Designing a minibinder against acyl carrier protein

The binder covers a patch of acyl carrier protein from Acidobacteriota where hydrophobic helical residues lie among acidic side chains and neighboring loops. It is a helical minibinder of 94 residues.

Target sequence: MPPSILDQVRLIASDVFAYQADRIDTTSSPQTIESWDSVQHLNLVLALEDRFQVQLSPEDIERMQTIGDIANLLATKLKTISG

Starting binder, the first lead: SEEEKRRVRKLLYLFHFLLYQLRKEYGDRFDEYKEILKEIEESGEYSEEEVIRRKKEILREFADYVLEFLEKNPNPPEWLLREAKIFARRLEAQ

Modelled complex:
Amino acid sequence: MPPSILDQVRLIASDVFAYQADRIDTTSSPQTIESWDSVQHLNLVLALEDRFQVQLSPEDIERMQTIGDIANLLATKLKTISG
Amino acid sequence: SEEEKRRVRKLLYLFHFLLYQLRKEYGDRFDEYKEILKEIEESGEYSEEEVIRRKKEILREFADYVLEFLEKNPNPPEWLLREAKIFARRLEAQ
Repeated sequence: MPPSILDQVRLIASDVFAYQADRIDTTSSPQTIESWDSVQHLNLVLALEDRFQVQLSPEDIERMQTIGDIANLLATKLKTISG
Repeated sequence: SEEEKRRVRKLLYLFHFLLYQLRKEYGDRFDEYKEILKEIEESGEYSEEEVIRRKKEILREFADYVLEFLEKNPNPPEWLLREAKIFARRLEAQ
């Protein structure tokens, strides 16, 4: 079975933040992951854009407060692209 | 150039991250910068290169204002001051 959007986001975030994937859940945020600062947020965005072949606008960042928010946003973007 | 567009886009990501943090601490005091950047993009008045130049100009003004504001604040959160300095440094490196 292909990994869910959420699972893919968790793995990418784990790599970017150097943080164990099984400690990342939908409520994880810059408040719960110490390494999630502005630079690492940018790195996460760039990695997600590359992985999912979508563009995340600067204004989308305000809607990316938790891992769950990010997964939902990506699901929306992917539906729009596919039609 | 394409490289320049990518650099400005990255700066805008950092801008929005910092703006969100500032909004949590100080309300919408800095939101006008977001509106100005939006107007530059949406106006249709400027060439692509001029849009890039104007955005960088606004981001520099924002960085200067935020740093001045935090320096005058008697006890700014250290993490927020650090983020503002990171943004300013990244802006200068572009």

All structures and binding outcomes here come from computation, not measurement.

Problem. Binder Y13, in helix 1, touches target L42, V45, L56, S57 and I61 and hydrogen-bonds to the L56 backbone. Is Y13I a predicted improvement?

Solution. Yes, and it becomes the current lead. I13 keeps target L42, V45 and I61 but loses the hydrogen bond. Binder L12 leaves target P58, and binder H16 shifts from target P58 and E59 to E62. A compact hydrophobic side chain probably fits this patch better.

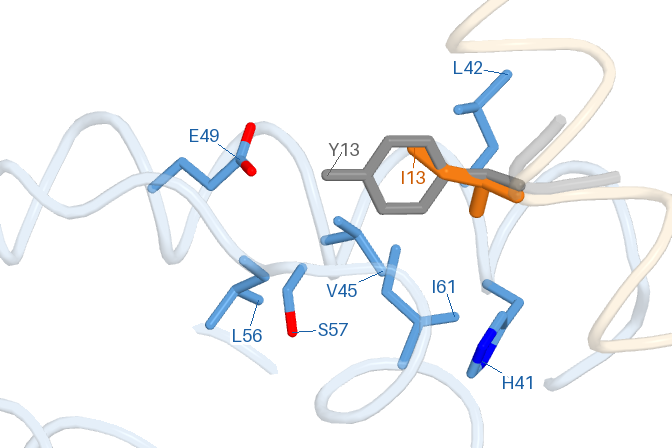
Y13I near target L42, V45 and I61, with the old side chain gray, the new one orange and target residues blue. In every panel, a dashed line is a polar contact in that particular model; the description keeps to bonds found in a majority of the models.

Problem. Binder K24, in helix 1, hydrogen-bonds to target Q31. Binder E83, in helix 4, hydrogen-bonds to target S38 and its backbone, beside like-charged D37. Is K24E/E83D predicted to bind more strongly?

Solution. No, weaker binding is predicted. E24 loses target Q31, and D83 loses the backbone bond. Either loss could matter.

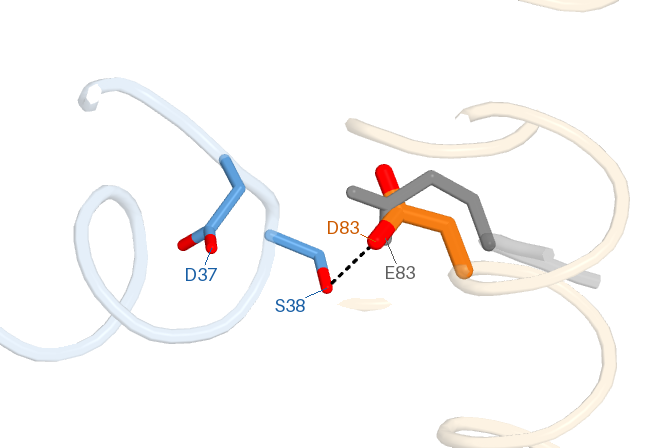
E83D near target D37 and S38.

Problem. Binder R9, in helix 1, forms a salt bridge with target E49 and hydrogen-bonds to the target L56 backbone. Would you expect R9A to help engagement?

Solution. No, it should hinder engagement. Alanine can make neither polar interaction, which likely explains the setback.

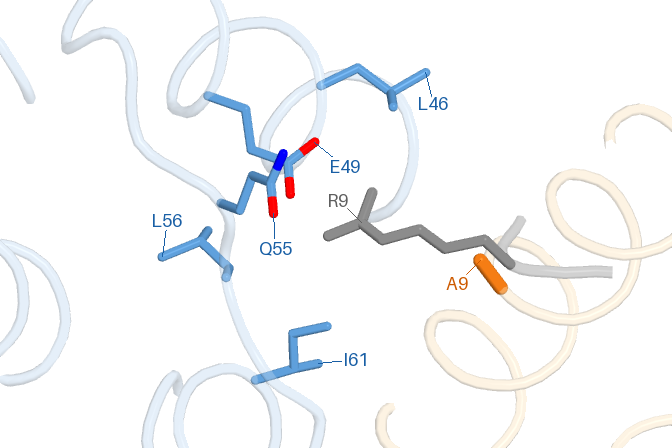
R9A near target E49 and L56.

Problem. K24I/E83K replaces the binder residues that bond to target Q31 and S38. Is it predicted to improve on the current lead?

Solution. No, it is a large step backward. The binder cannot be placed reliably on the target, so contacts offer no explanation.

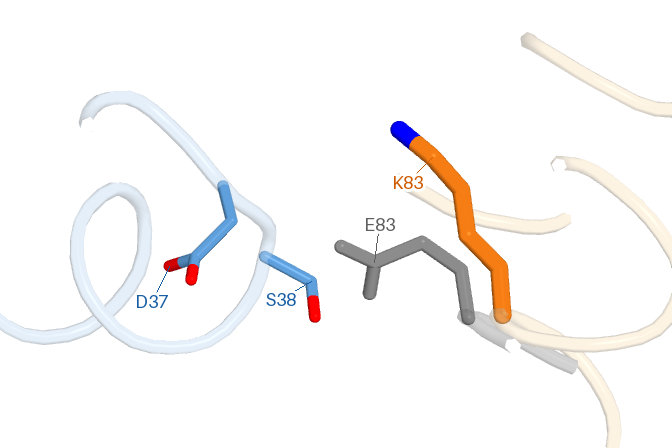
E83K with target D37 and S38.

Problem. In binder helix 1, K10 touches target L42, and H16 touches target I61 and E62. Is K10V/H16R a stronger binder in the model?

Solution. No, it is modelled as weaker. V10 keeps target L42, while R16 gains target P58 and a salt bridge with E62 but leaves I61. That hydrophobic loss may matter, though neither mutation is isolated.

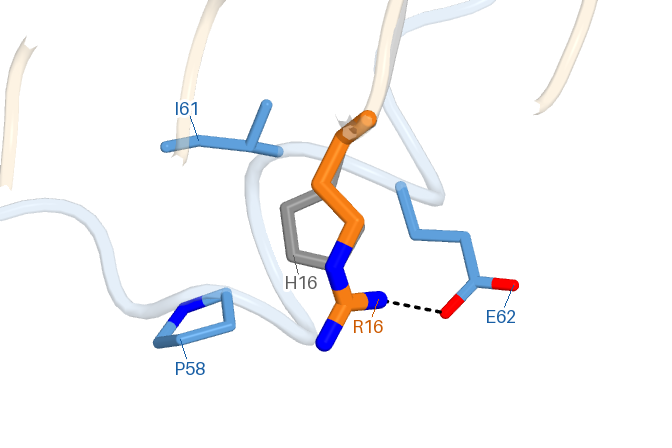
H16R near target P58, I61 and E62.

Problem. Binder Y20, in helix 1, rests against and hydrogen-bonds to target Q65. Would you expect Y20Q to help?

Solution. Yes, it should, and it is carried forward. Q20 still touches target Q65 but now bonds to the target E62 backbone, which a flexible amide may reach more easily.

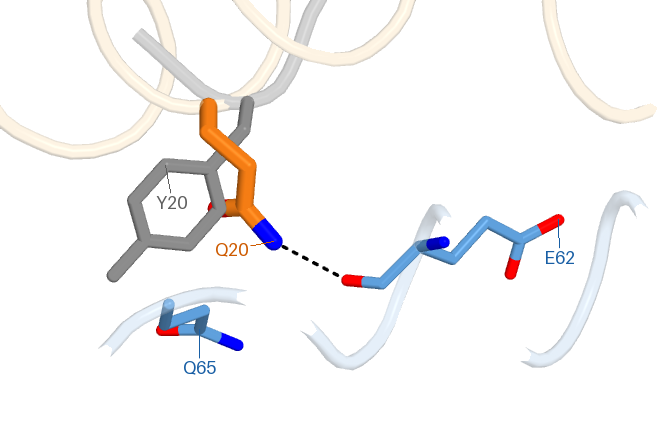
Y20Q near target E62 and Q65.

Problem. Binder E83 still hydrogen-bonds to target S38 beside D37. Is E83D alone a predicted improvement?

Solution. No, it is a step backward. The shorter acid makes the same contacts, so they do not explain the result.

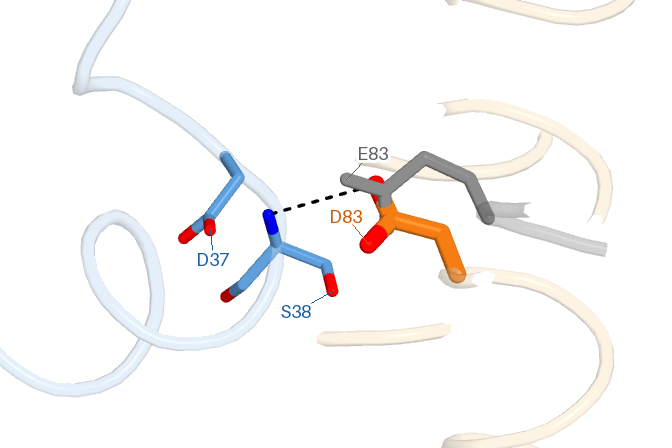
E83D beside target D37 and S38.

Problem. Binder H16 touches target I61 and E62, and binder K24 touches target Q31. Is H16I/K24L predicted to bind more strongly?

Solution. Yes, and both mutations join the current lead. I16 adds target P58 while keeping I61 and E62, and L24 keeps target Q31. Better nonpolar packing is plausible, but the credit cannot be divided.

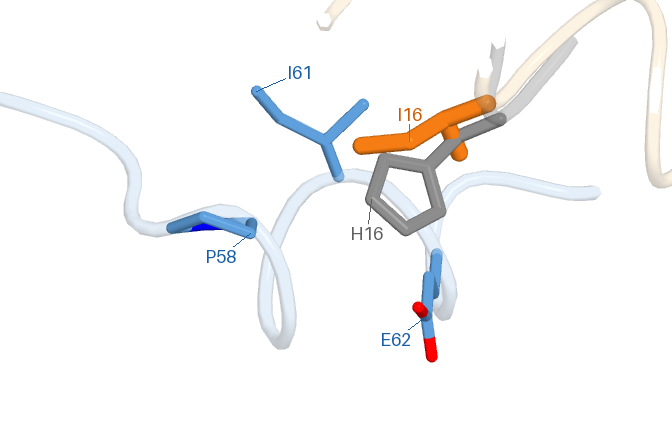
H16I near target P58, I61 and E62.

Problem. Binder K10 touches target L42, and binder L14, a helical turn away, touches target S38 and L42. Should K10L/L14V help engagement?

Solution. No, predicted engagement is about the same, and the current lead stays. L10 adds target L46 while V14 loses target S38, changes that may cancel.

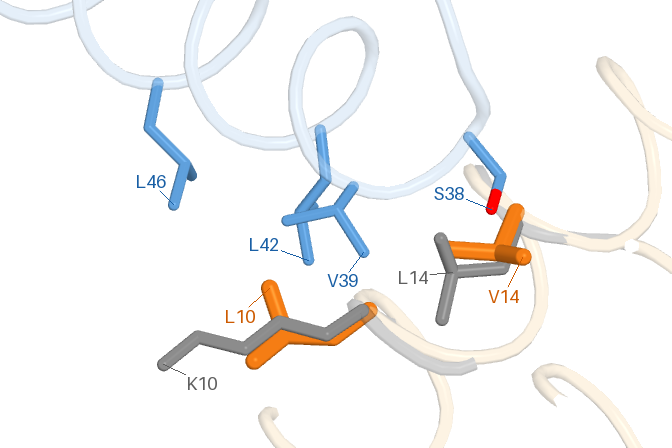
K10L/L14V near target S38, L42 and L46.

Problem. Binder K10 touches target L42, while binder F17, in helix 1, nestles among target P30, W36, D37, S38 and H41. Is K10T/F17L a predicted improvement?

Solution. No, it is far worse. T10 keeps target L42, but L17 reaches only target H41. Binder Q21 and E83 lose hydrogen bonds to target Q31 and the S38 backbone, respectively, although binder R23 gains a salt bridge with target E62. Losing the ring is a plausible cause, not isolated here.

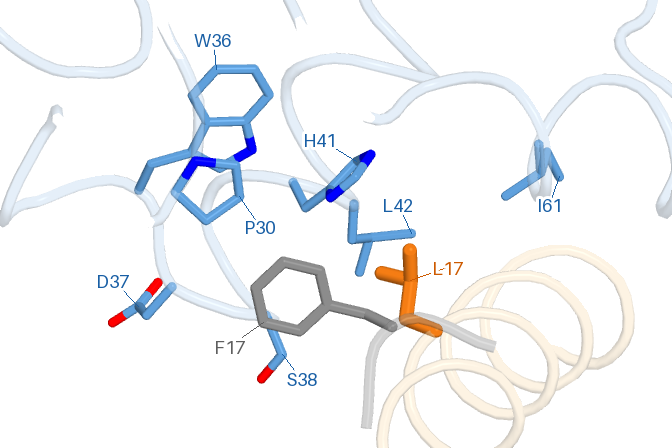
F17L near target P30, W36 and H41.

Problem. Binder R9 bonds to target E49 and L56, and binder E83 to target S38. Is R9K/E83F predicted to bind more strongly?

Solution. No, the prediction is far weaker binding. K9 preserves both interactions, whereas F83 lies against target D37 and S38 without hydrogen bonds. This suggests that position 83 needs an acceptor, though R9K may contribute.

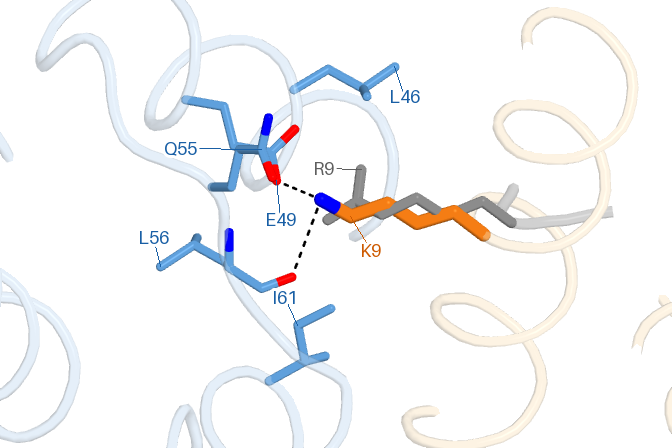
R9K near target E49 and L56.

Problem. Binder W79, in helix 4, has no lasting contact with the target. Would you expect W79K to help?

Solution. No, modelled engagement seems unaffected, and the design is set aside. K79 gains a hydrogen bond to the target E34 backbone, apparently too little to matter.

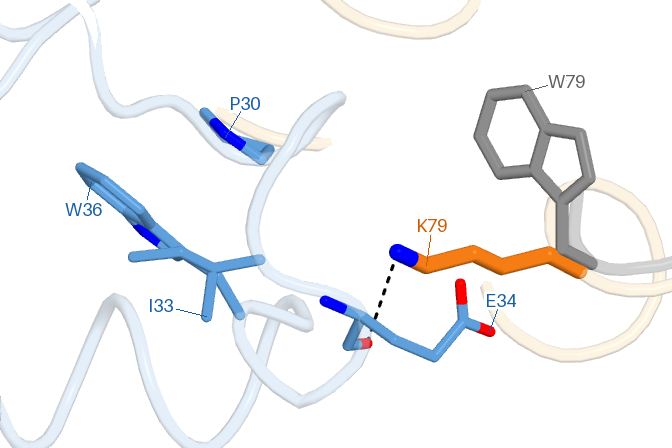
W79K near target P30, I33, E34 and W36.

Problem. Binder R9 bonds to target E49 and L56, and binder F17 sits among target P30, W36, D37, S38 and H41. Is R9L/F17Y predicted to improve on the current lead?

Solution. No, it is a step backward. Y17 keeps most of the ring's packing and bonds to the target W36 backbone, but L9 only grazes target P58. Given R9A, the lost polar interactions are a likely cause.

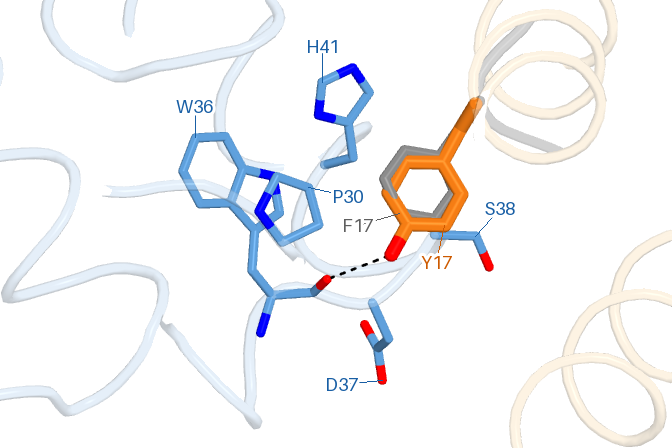
F17Y near target P30, W36 and H41.

Problem. F17H alone changes the binder ring lying between the target's P30 and W36 loop and H41. Is stronger binding predicted?

Solution. No, predicted binding is much weaker. H17 touches only target S38 and H41, suggesting that a smaller, more polar ring cannot fill this site.

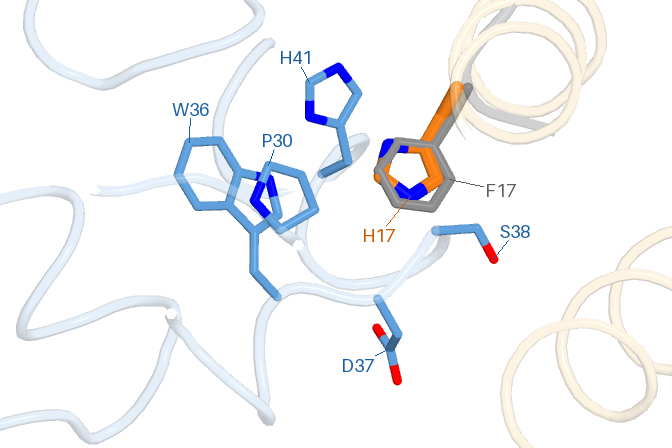
F17H near target W36, S38 and H41.

Problem. Binder L14 touches target S38 and L42, and binder I16 touches target P58, I61 and E62. Should L14K/I16V help engagement?

Solution. No, it is expected to hinder engagement badly. K14 loses target S38 and V16 loses target P58, although binder R23 gains a salt bridge with target E62. A charge against hydrophobic target L42, reduced packing, or both could be responsible.

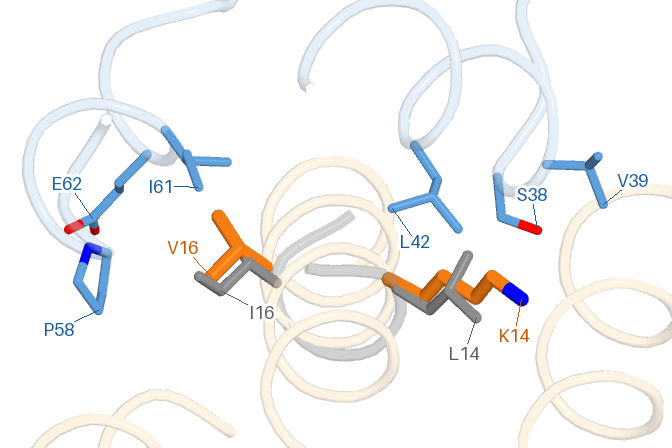
L14K/I16V near target S38, L42, P58 and I61.

Problem. Binder W79 has no stable target partner, and binder E83 bonds to target S38 beside D37. Is W79K/E83D a predicted improvement?

Solution. Yes, and it becomes the current lead. K79 hydrogen-bonds to the backbones of target P30, I33, E34 and W36 and touches E34 and D37. D83 keeps its bonds, and binder I86 gains target V39. Separately, W79K is neutral and E83D hurts an earlier lead, so the mutations appear to cooperate. Perhaps the shorter acid lets helix 4 settle where lysine can reach the loop's carbonyl oxygens.

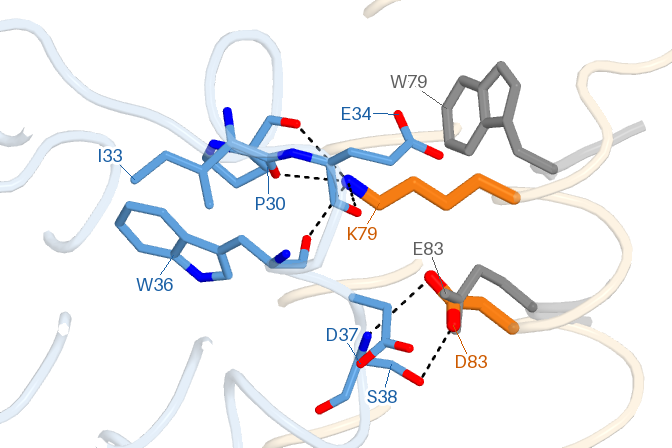
W79K/E83D near target P30, I33, E34, W36 and S38.

Problem. Binder K34, in helix 2, forms a salt bridge with target E62. Is K34G a stronger binder in the model?

Solution. No, it is predicted to bind about as well and is not kept. The bridge disappears, so it probably contributes little.

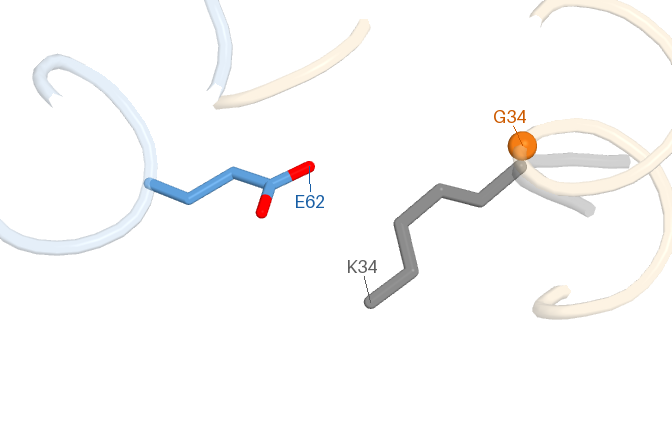
K34G near target E62.

Problem. Binder I13 lies against target L42, V45 and I61. Would you expect I13S to help?

Solution. No, it should hinder engagement severely. S13 merely brushes target L42 and I61, while binder I16 and K79 lose packing with target P58 and E34, respectively. Small, polar serine likely leaves the hydrophobic patch poorly covered.

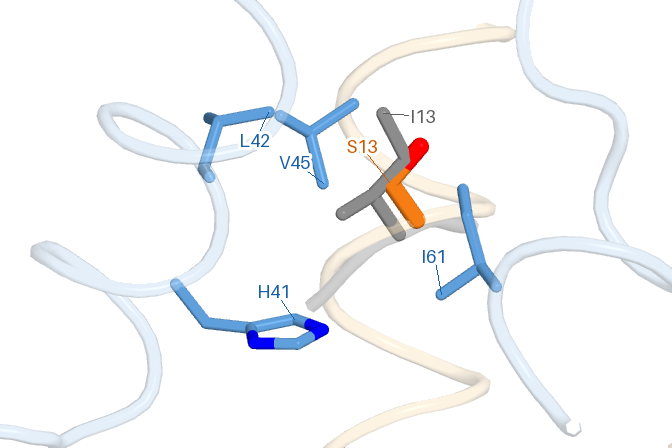
I13S near target L42, V45 and I61.

Problem. Binder K10 touches target L42, while binder I58, in helix 3, makes no consistent target contact. Is K10E/I58V a predicted improvement?

Solution. No, it is roughly equal, and the current lead stays. E10 still touches target L42, and V58 gains no partner. Charge at position 10 seems to matter little.

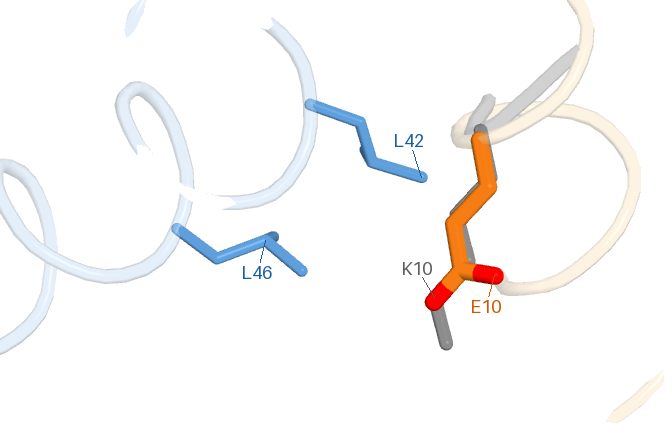
K10E near target L42 and L46.

The best design overall is Y13I/H16I/Y20Q/K24L/W79K/E83D, predicted to be far better than the start, with a confidently modelled interface.

Final binder: SEEEKRRVRKLLILFIFLLQQLRLEYGDRFDEYKEILKEIEESGEYSEEEVIRRKKEILREFADYVLEFLEKNPNPPEKLLRDAKIFARRLEAQ

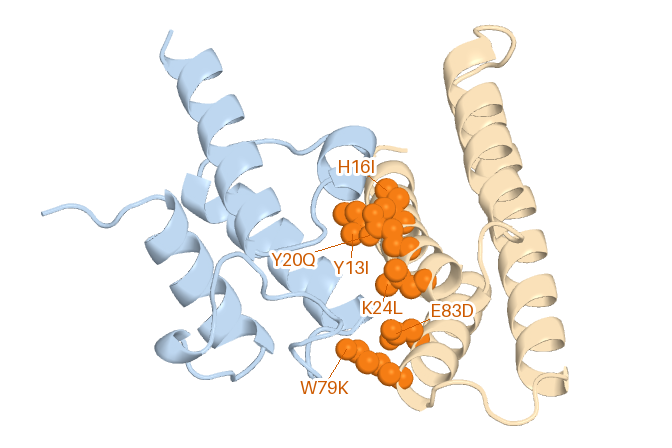
The final complex, with the target pale blue, the binder pale orange and the mutated side chains as orange spheres.

Against this target, the predictions favor a hydrophobic face on binder helix 1: isoleucine at 13 against target L42, V45 and I61, and phenylalanine at 17 among target P30, W36 and H41. Leucine at 14 and 24 and isoleucine at 16 also fit, though that evidence comes from paired mutations.

Around this face, they favor polar side chains that reach the target's backbone: arginine at 9 for target L56 and the E49 salt bridge, glutamine at 20 for target E62, and lysine at 79 together with aspartate at 83 for the target's loop and S38. Binder positions 10 and 34 appear tolerant. The predictions argue against smaller polar residues at 13 or 17, removing the positive charge at 9 and, less certainly, putting lysine at 14 or giving up the acid at 83.